Biochemist: The target is a DUF4880 domain-containing protein from Micromonosporaceae: MTWPRRAPARDEVDAWFAAVLAGTASRDEADRWAAQWFTGDADRLVHDEHVWWALGLLYGVDLPADRTGTFLHDDEQVREWLAEFRARCAASPMGDG

The starting design is a 63-residue minibinder: SELIKELVEYIKKILYPQGLAIKNISKEELKEAIREILSEILKNYGIELSEEEIEEIIRLAAQ

Folding the sequences together gives this model.
Amino acid sequence: MTWPRRAPARDEVDAWFAAVLAGTASRDEADRWAAQWFTGDADRLVHDEHVWWALGLLYGVDLPADRTGTFLHDDEQVREWLAEFRARCAASPMGDG
Amino acid sequence: SELIKELVEYIKKILYPQGLAIKNISKEELKEAIREILSEILKNYGIELSEEEIEEIIRLAAQ
Repeated sequence: MTWPRRAPARDEVDAWFAAVLAGTASRDEADRWAAQWFTGDADRLVHDEHVWWALGLLYGVDLPADRTGTFLHDDEQVREWLAEFRARCAASPMGDG
Repeated sequence: SELIKELVEYIKKILYPQGLAIKNISKEELKEAIREILSEILKNYGIELSEEEIEEIIRLAAQ
């Protein structure tokens, strides 16, 4: 696994949520992308609390609920997460700070 | 041991979204929460583990 060099921007996080909901990225791809910040000390790169919160949701978005393979977090849940992320960012417009 | 590692990772992915809330609880409270999460996973998947395996998962997930 390659060490990330910087935190993701809010727009990049938003795009991953949107891609999962649109089906243009798999949940496995979103999980692997988010995982970059949960290895080693990479979390120290993430200073935006809302980005960190959202990464924690994408890290594990592919989790199955049981042996049938149904997702633990369905699309309605993911849509609610994206809406909350956008609301958090709107309330705190200095995201890169 | 692969199953143990997978269950620990599964539990951690459930815990990370709760990060701020769990920073303010004791280690004992965290382990109890992990035990409850693990119990539900085992029930949902129909997995049976020994007490030793359960305690190892709780210990590793609480690190």

Where do they meet?

Structural biologist: Mostly along the target's Gly56 to His73 stretch, much of it loop, and at its helical residues Asp31 and Phe38. The binder's first helix supplies Tyr10, Lys13, Ile14, Tyr16 and Pro17, and its second adds Tyr45. Structures and outcomes alike are computed, with no lab measurement behind them. Each candidate is compared with the template, the best design so far.

Biochemist: The binder's Ile14 rests against the target's Leu72. Which way is I14F predicted to shift affinity?

Structural biologist: Downward; affinity likely drops. No reliable pose emerges, so I can only infer that a bulky aromatic ring fits poorly beside that leucine.

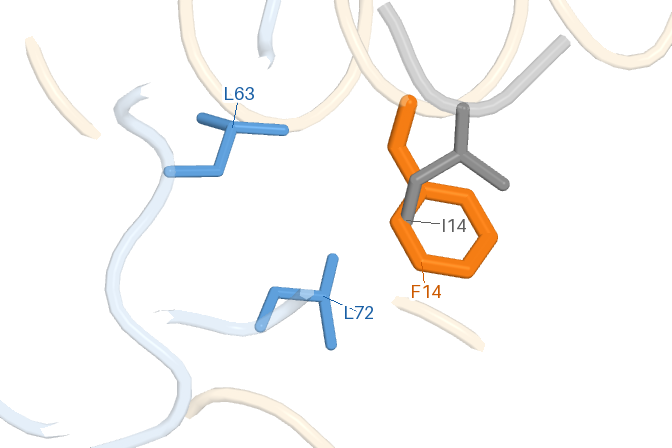
The I14F substitution, with the old side chain gray, the new one orange, and target residues Leu63 and Leu72 blue. Dashes in these pictures mark polar contacts in a single prediction; a bond that most other predictions lack is treated as absent in the text.

Biochemist: The binder's Lys13 forms a salt bridge with the target's Asp31 and lies against its Tyr59, Gly60 and Leu63. Is K13I a stronger binder?

Structural biologist: No, it's predicted to be far weaker, and its placement is uncertain. Isoleucine keeps some hydrocarbon surface but cannot pair with aspartate, which probably explains the loss.

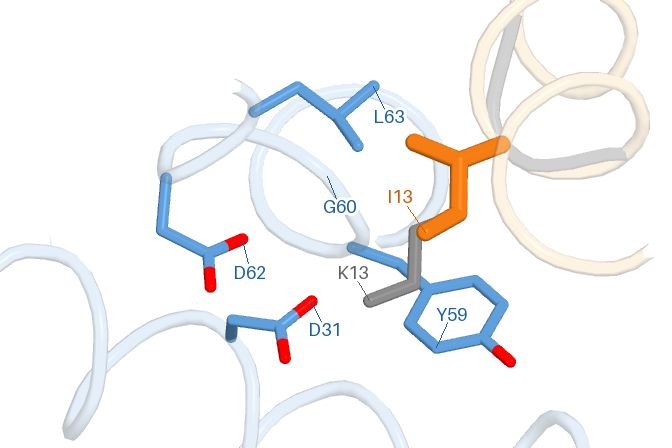
K13I laid onto the template's pose, near target residues Asp31, Tyr59 and Leu63.

Biochemist: In the binder, Glu9 grazes the target's Tyr59 and Ile14 meets its Leu72. Tyr45 lies along the target's Pro64 to Arg67, hydrogen bonding at both ends. In what direction, if any, would E9L+I14L+Y45I move binding?

Structural biologist: Sharply downward, by prediction. Losing the tyrosine's broad contact may matter, but with three substitutions and no dependable pose, none can be singled out.

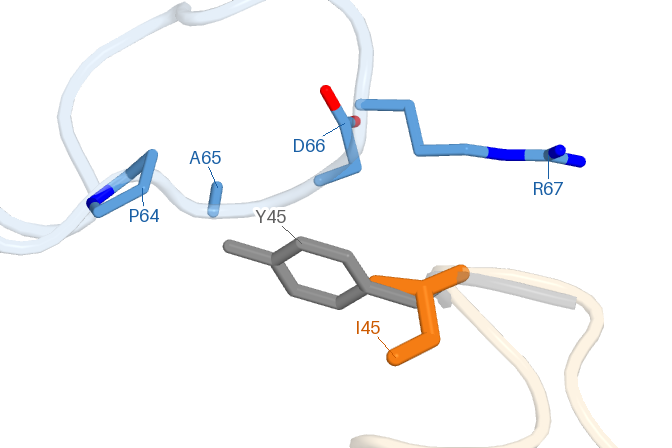
Y45I laid onto the template's pose, beside target residues Pro64 to Arg67.

Biochemist: K13V replaces the lysine that pairs with the target's Asp31. Predict the direction of the affinity shift.

Structural biologist: Downward; predicted affinity drops steeply, with no convincing complex. Valine presumably lacks both the reach and the charge for that pairing.

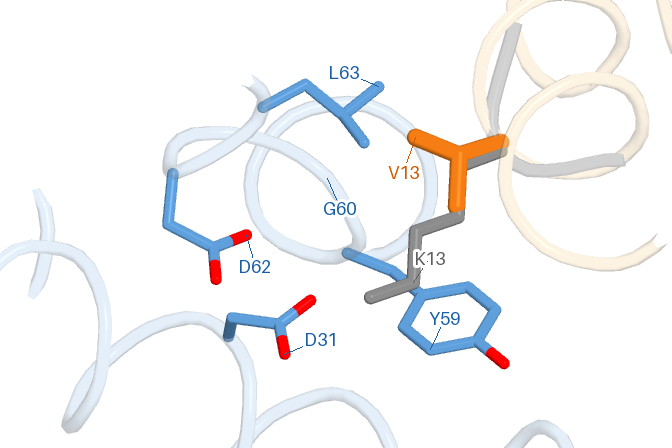
K13V overlaid on the template's pose, with target residues Asp31, Tyr59 and Leu63.

Biochemist: I22E+Y45M changes a binder loop residue with no steady target contact, plus the tyrosine along the target's Pro64 to Arg67. Is this candidate stronger?

Structural biologist: Yes, it's predicted to be stronger, and it becomes the template. Met45 touches the target's Pro64 and Asp66 without the old hydrogen bonds, while the binder's Glu22 has no steady partner. The contacts don't explain the gain, and neither substitution can take sole credit.

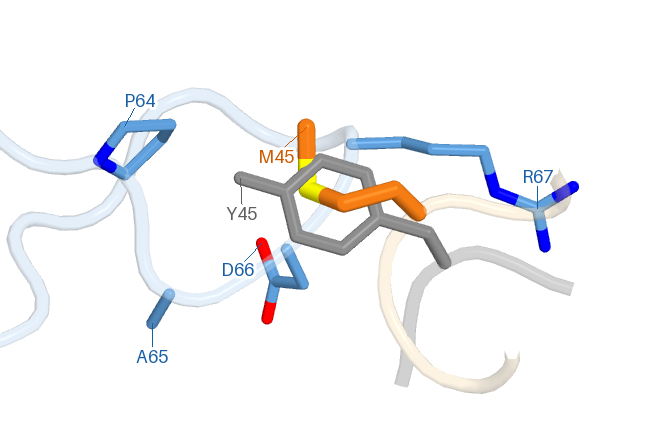
Y45M beside target residues Pro64, Ala65, Asp66 and Arg67.

Biochemist: The binder's Val8, in the first helix, and Glu51, in the third, make no lasting target contact, while Ile14 meets the target's Leu72. Which way, if any, would V8I+I14Q+E51P move binding?

Structural biologist: Upward, as computed, so all three carry forward. Gln14 still lies against the target's Leu72, and the other two remain without steady contacts. Glutamine may suit a partly exposed spot, but its contribution isn't isolated.

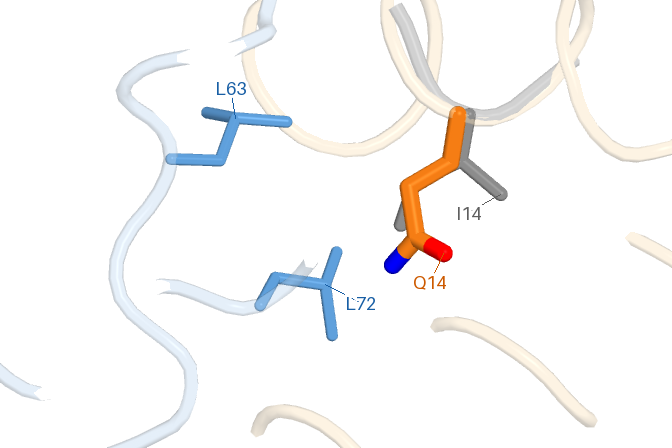
I14Q beside target residues Leu63 and Leu72.

Biochemist: In this template, Pro17 touches the target's Leu57 and His73, and Lys13 keeps its salt bridge. Which way does K13Q+P17L shift affinity?

Structural biologist: Downward; modelled affinity falls a long way, and no trustworthy pose remains. The lost charge could be enough, judging by the earlier lysine substitutions, so leucine's own effect is unknown.

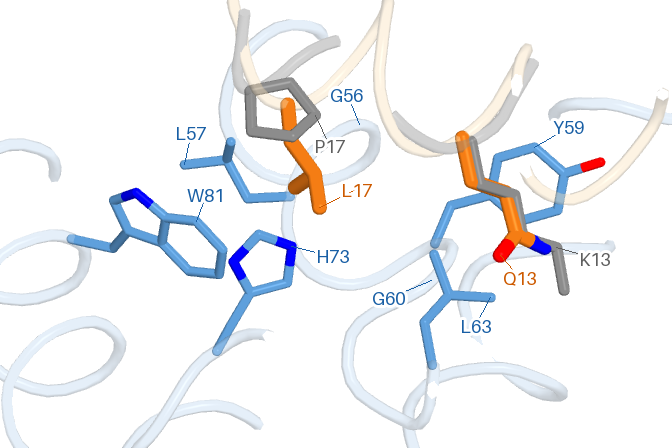
K13Q+P17L laid onto the template's pose, near target residues Leu57, Tyr59 and His73.

Biochemist: The binder's Tyr10 sits against the target's Leu63, Pro64 and Leu72 and hydrogen bonds to that proline's backbone. In the binder's loop, Glu22 brushes the target's Trp52 and Trp53, while Ile25 has no steady contact. Is Y10N+E22P+I25V stronger?

Structural biologist: No, it's expected to be much weaker, with no clear docking arrangement. Asparagine is probably too small to replace the ring, though proline could also distort the loop.

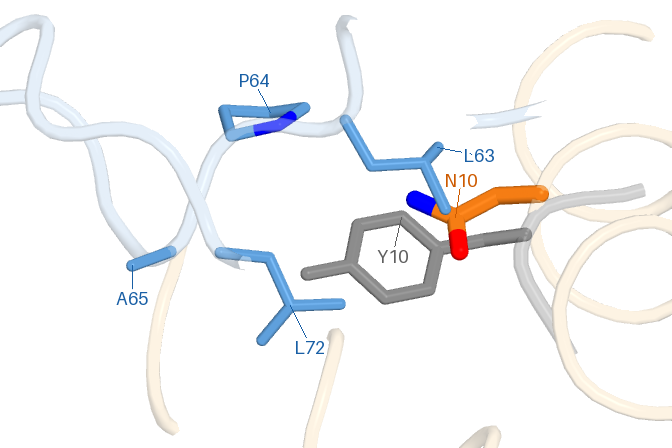
Y10N among target residues Leu63, Pro64 and Leu72.

Biochemist: The binder's Tyr16 contacts the target's Phe38, Gly56 and Tyr59. Asn44, in the second helix, skims the target's Ala65 to Arg67. Where would Y16N+N44I move binding?

Structural biologist: Far downward in the prediction, leaving the pose unresolved. I suspect the lost packing among aromatic rings, though N44I may contribute.

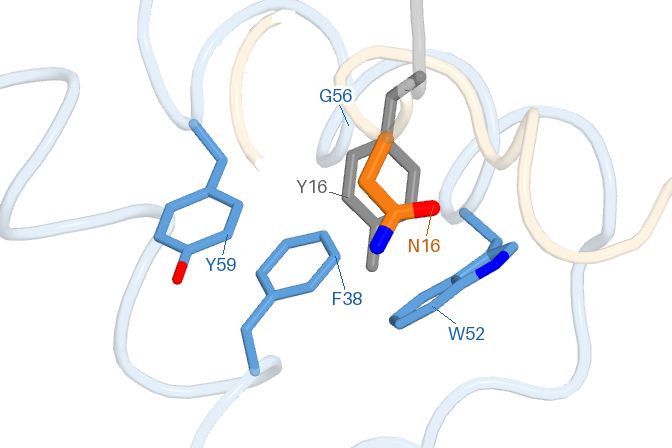
Y16N overlaid on the template's pose, near target residues Phe38, Gly56 and Tyr59.

Biochemist: P17Q replaces the proline against the target's Leu57 and His73. What shift in affinity do you predict?

Structural biologist: Upward; predicted affinity rises, and this becomes the template. Gln17 hydrogen bonds to the target's backbone at Leu57, Tyr59 and Gly60, and to His73, while nestling against Leu57, Gly60 and His73. Its amide can both donate and accept hydrogen bonds, which proline's ring cannot. That plausibly outweighs the binder's Tyr16 losing touch with the target's Gly56.

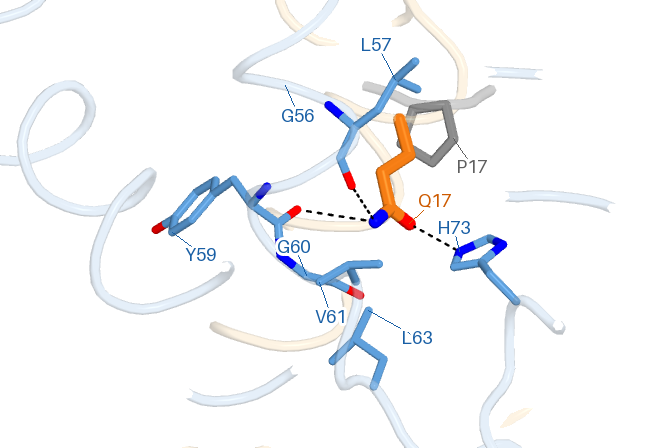
P17Q among target residues Leu57, Tyr59, Gly60 and His73.

Biochemist: The binder's Lys13 still pairs with the target's Asp31. Is K13Q alone a stronger binder?

Structural biologist: No, it's computed to be far weaker, without a credible pose. Glutamine is fairly long and polar but neutral, which suggests that the positive charge itself matters.

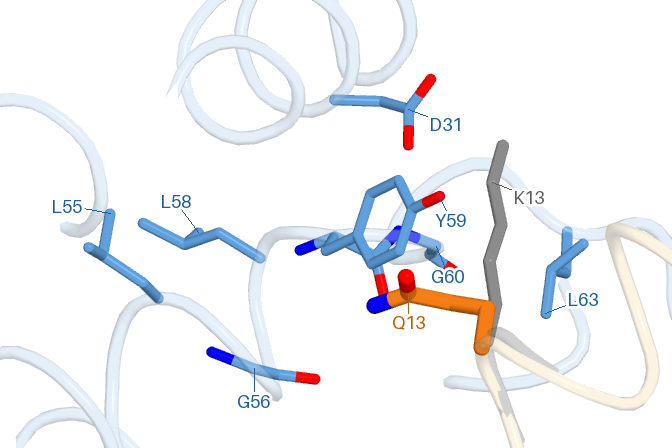
K13Q laid onto the template's pose, with target residues Asp31, Tyr59 and Leu63.

Biochemist: That lysine also lies across the target's Tyr59, Gly60 and Leu63. In what direction would K13G move binding?

Structural biologist: Steeply downward, by prediction, and the binder can't be placed reliably. Glycine has no side chain for either packing or a salt bridge, and it may also loosen the helix.

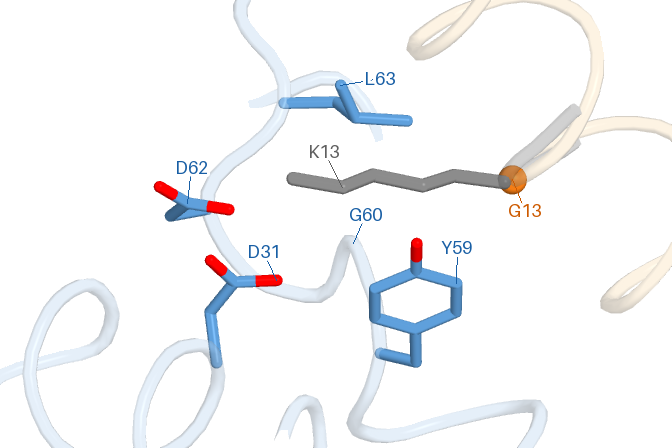
K13G overlaid on the template's pose, near target residues Asp31, Tyr59 and Gly60.

Biochemist: Y10W+Q17M+E22K replaces the tyrosine and glutamine that bond to the target's backbone, plus Glu22, which now touches and hydrogen bonds to the target's Trp52. Which way does affinity shift?

Structural biologist: Downward; expected affinity drops greatly. Trp10 keeps the target's Leu63 and Pro64 but loses Leu72 and the backbone bond. Met17 meets the target's Leu57, His73 and Trp81 without hydrogen bonding, and the binder's Gln14 loses its contact.

There are gains: the binder's Lys22 forms a salt bridge with target Asp43, Glu9 hydrogen bonds to target Tyr59, and Tyr16 reaches target Trp52. They apparently can't make up for the lost interactions, though the blame can't be divided.

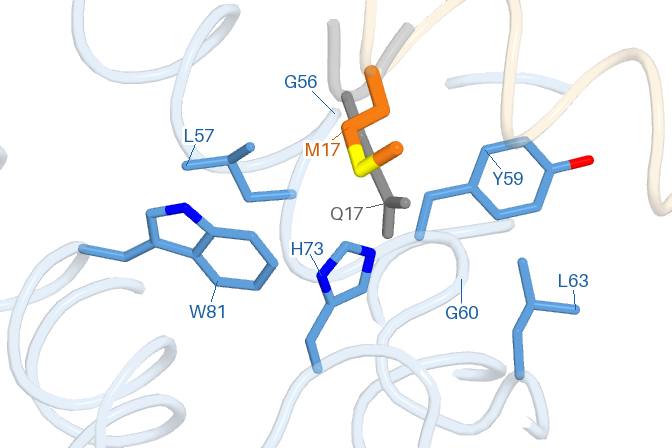
Q17M among target residues Leu57, His73 and Trp81.

Biochemist: K13N+Q14D+Q17M changes the binder's partners for the target's Asp31, its Leu72, and its backbone around Gly60. Is this candidate stronger?

Structural biologist: No, it's predicted to be much weaker, with no settled pose. It probably forfeits both the salt bridge and the amide's hydrogen bonds, and it adds negative charge near an acidic part of the target. Any of these could contribute.

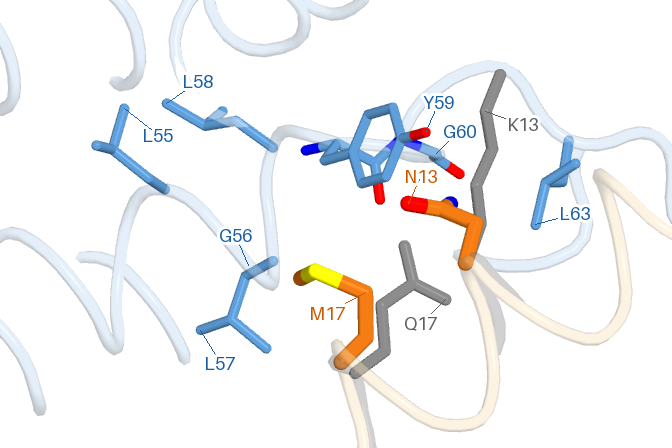
K13N+Q17M laid onto the template's pose, near target residues Leu57, Tyr59 and Gly60.

Biochemist: The binder's Gln14 touches the target's Leu72, Gln17 bonds to its backbone and His73, and Glu22 to its Trp52. Which way, if any, would Q14L+Q17Y+E22V move binding?

Structural biologist: Far downward, as modelled. Leu14 shifts to the target's Leu63, Tyr17 lies against its Gly56, Leu57 and His73 without hydrogen bonds, and Val22 has no steady partner. The binder's Lys13 gains a salt bridge with the target's Asp62, but the hydrogen bonds lost at positions 17 and 22 may count for more.

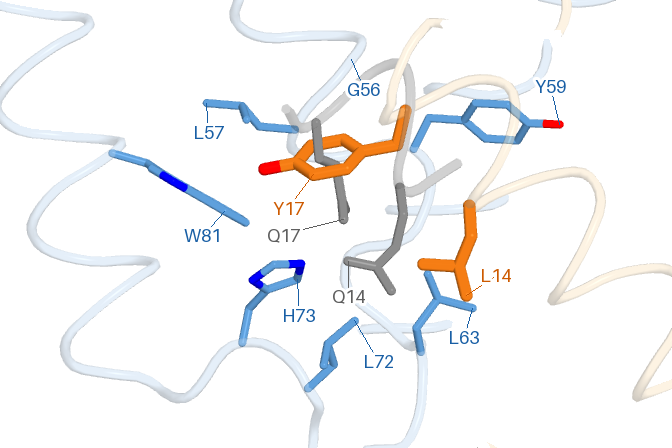
Q14L+Q17Y among target residues Leu57, Leu63, Leu72 and His73.

Biochemist: Q17T changes only the glutamine bonded to the target's backbone and His73. Predict the direction of the shift.

Structural biologist: Downward; computed affinity drops sharply, and the pose is uncertain. Threonine is polar, but probably too short to span those partners, and its branching suits a helix poorly.

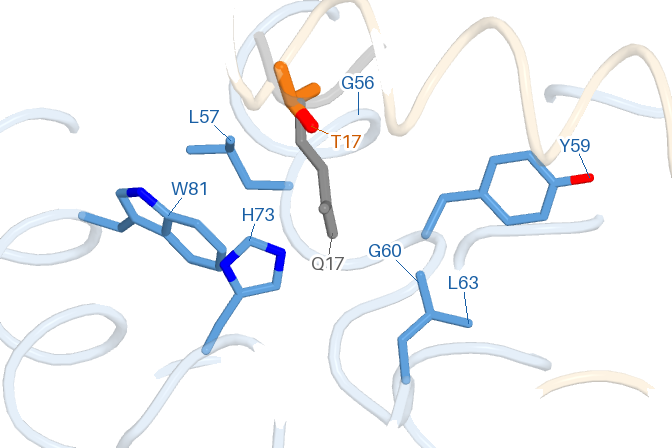
Q17T overlaid on the template's pose, near target residues Leu57, Gly60 and His73.

Biochemist: Which design comes out best overall?

Structural biologist: The template carrying V8I+I14Q+P17Q+I22E+Y45M+E51P. It is predicted to bind far better than the start, with a confidently modelled interface. Its sequence is: SELIKELIEYIKKQLYQQGLAEKNISKEELKEAIREILSEILKNMGIELSPEEIEEIIRLAAQ

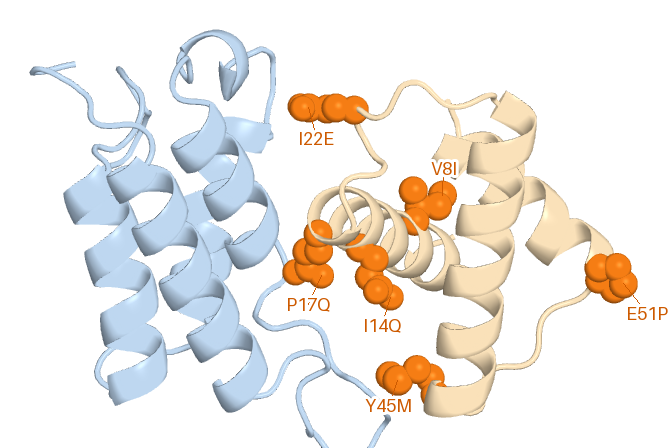
The whole final complex, with the target pale blue, the binder pale orange, and side chains that differ from the start as orange spheres.

Biochemist: So what does this target want from a binder?

Structural biologist: The predictions favor a helix presenting two long polar side chains: Lys13 for the target's Asp31, and Gln17 for its His73 and the backbone at Leu57, Tyr59 and Gly60. Single substitutions support both choices.

Around them, they favor Tyr10 against the target's Leu63, Pro64 and Leu72, and Tyr16 against its Phe38 and Tyr59. The binder's Gln14, Glu22 and Met45 complete the interface at the target's Leu72, Trp52 and Asp66, respectively. Support for these five residues comes from combined substitutions, so it is less certain.

In the binder, the predictions argue against a neutral residue at 13, phenylalanine at 14 and threonine at 17. More tentatively, they disfavor shrinking either tyrosine or trading Gln17's hydrogen bonds for hydrophobic bulk.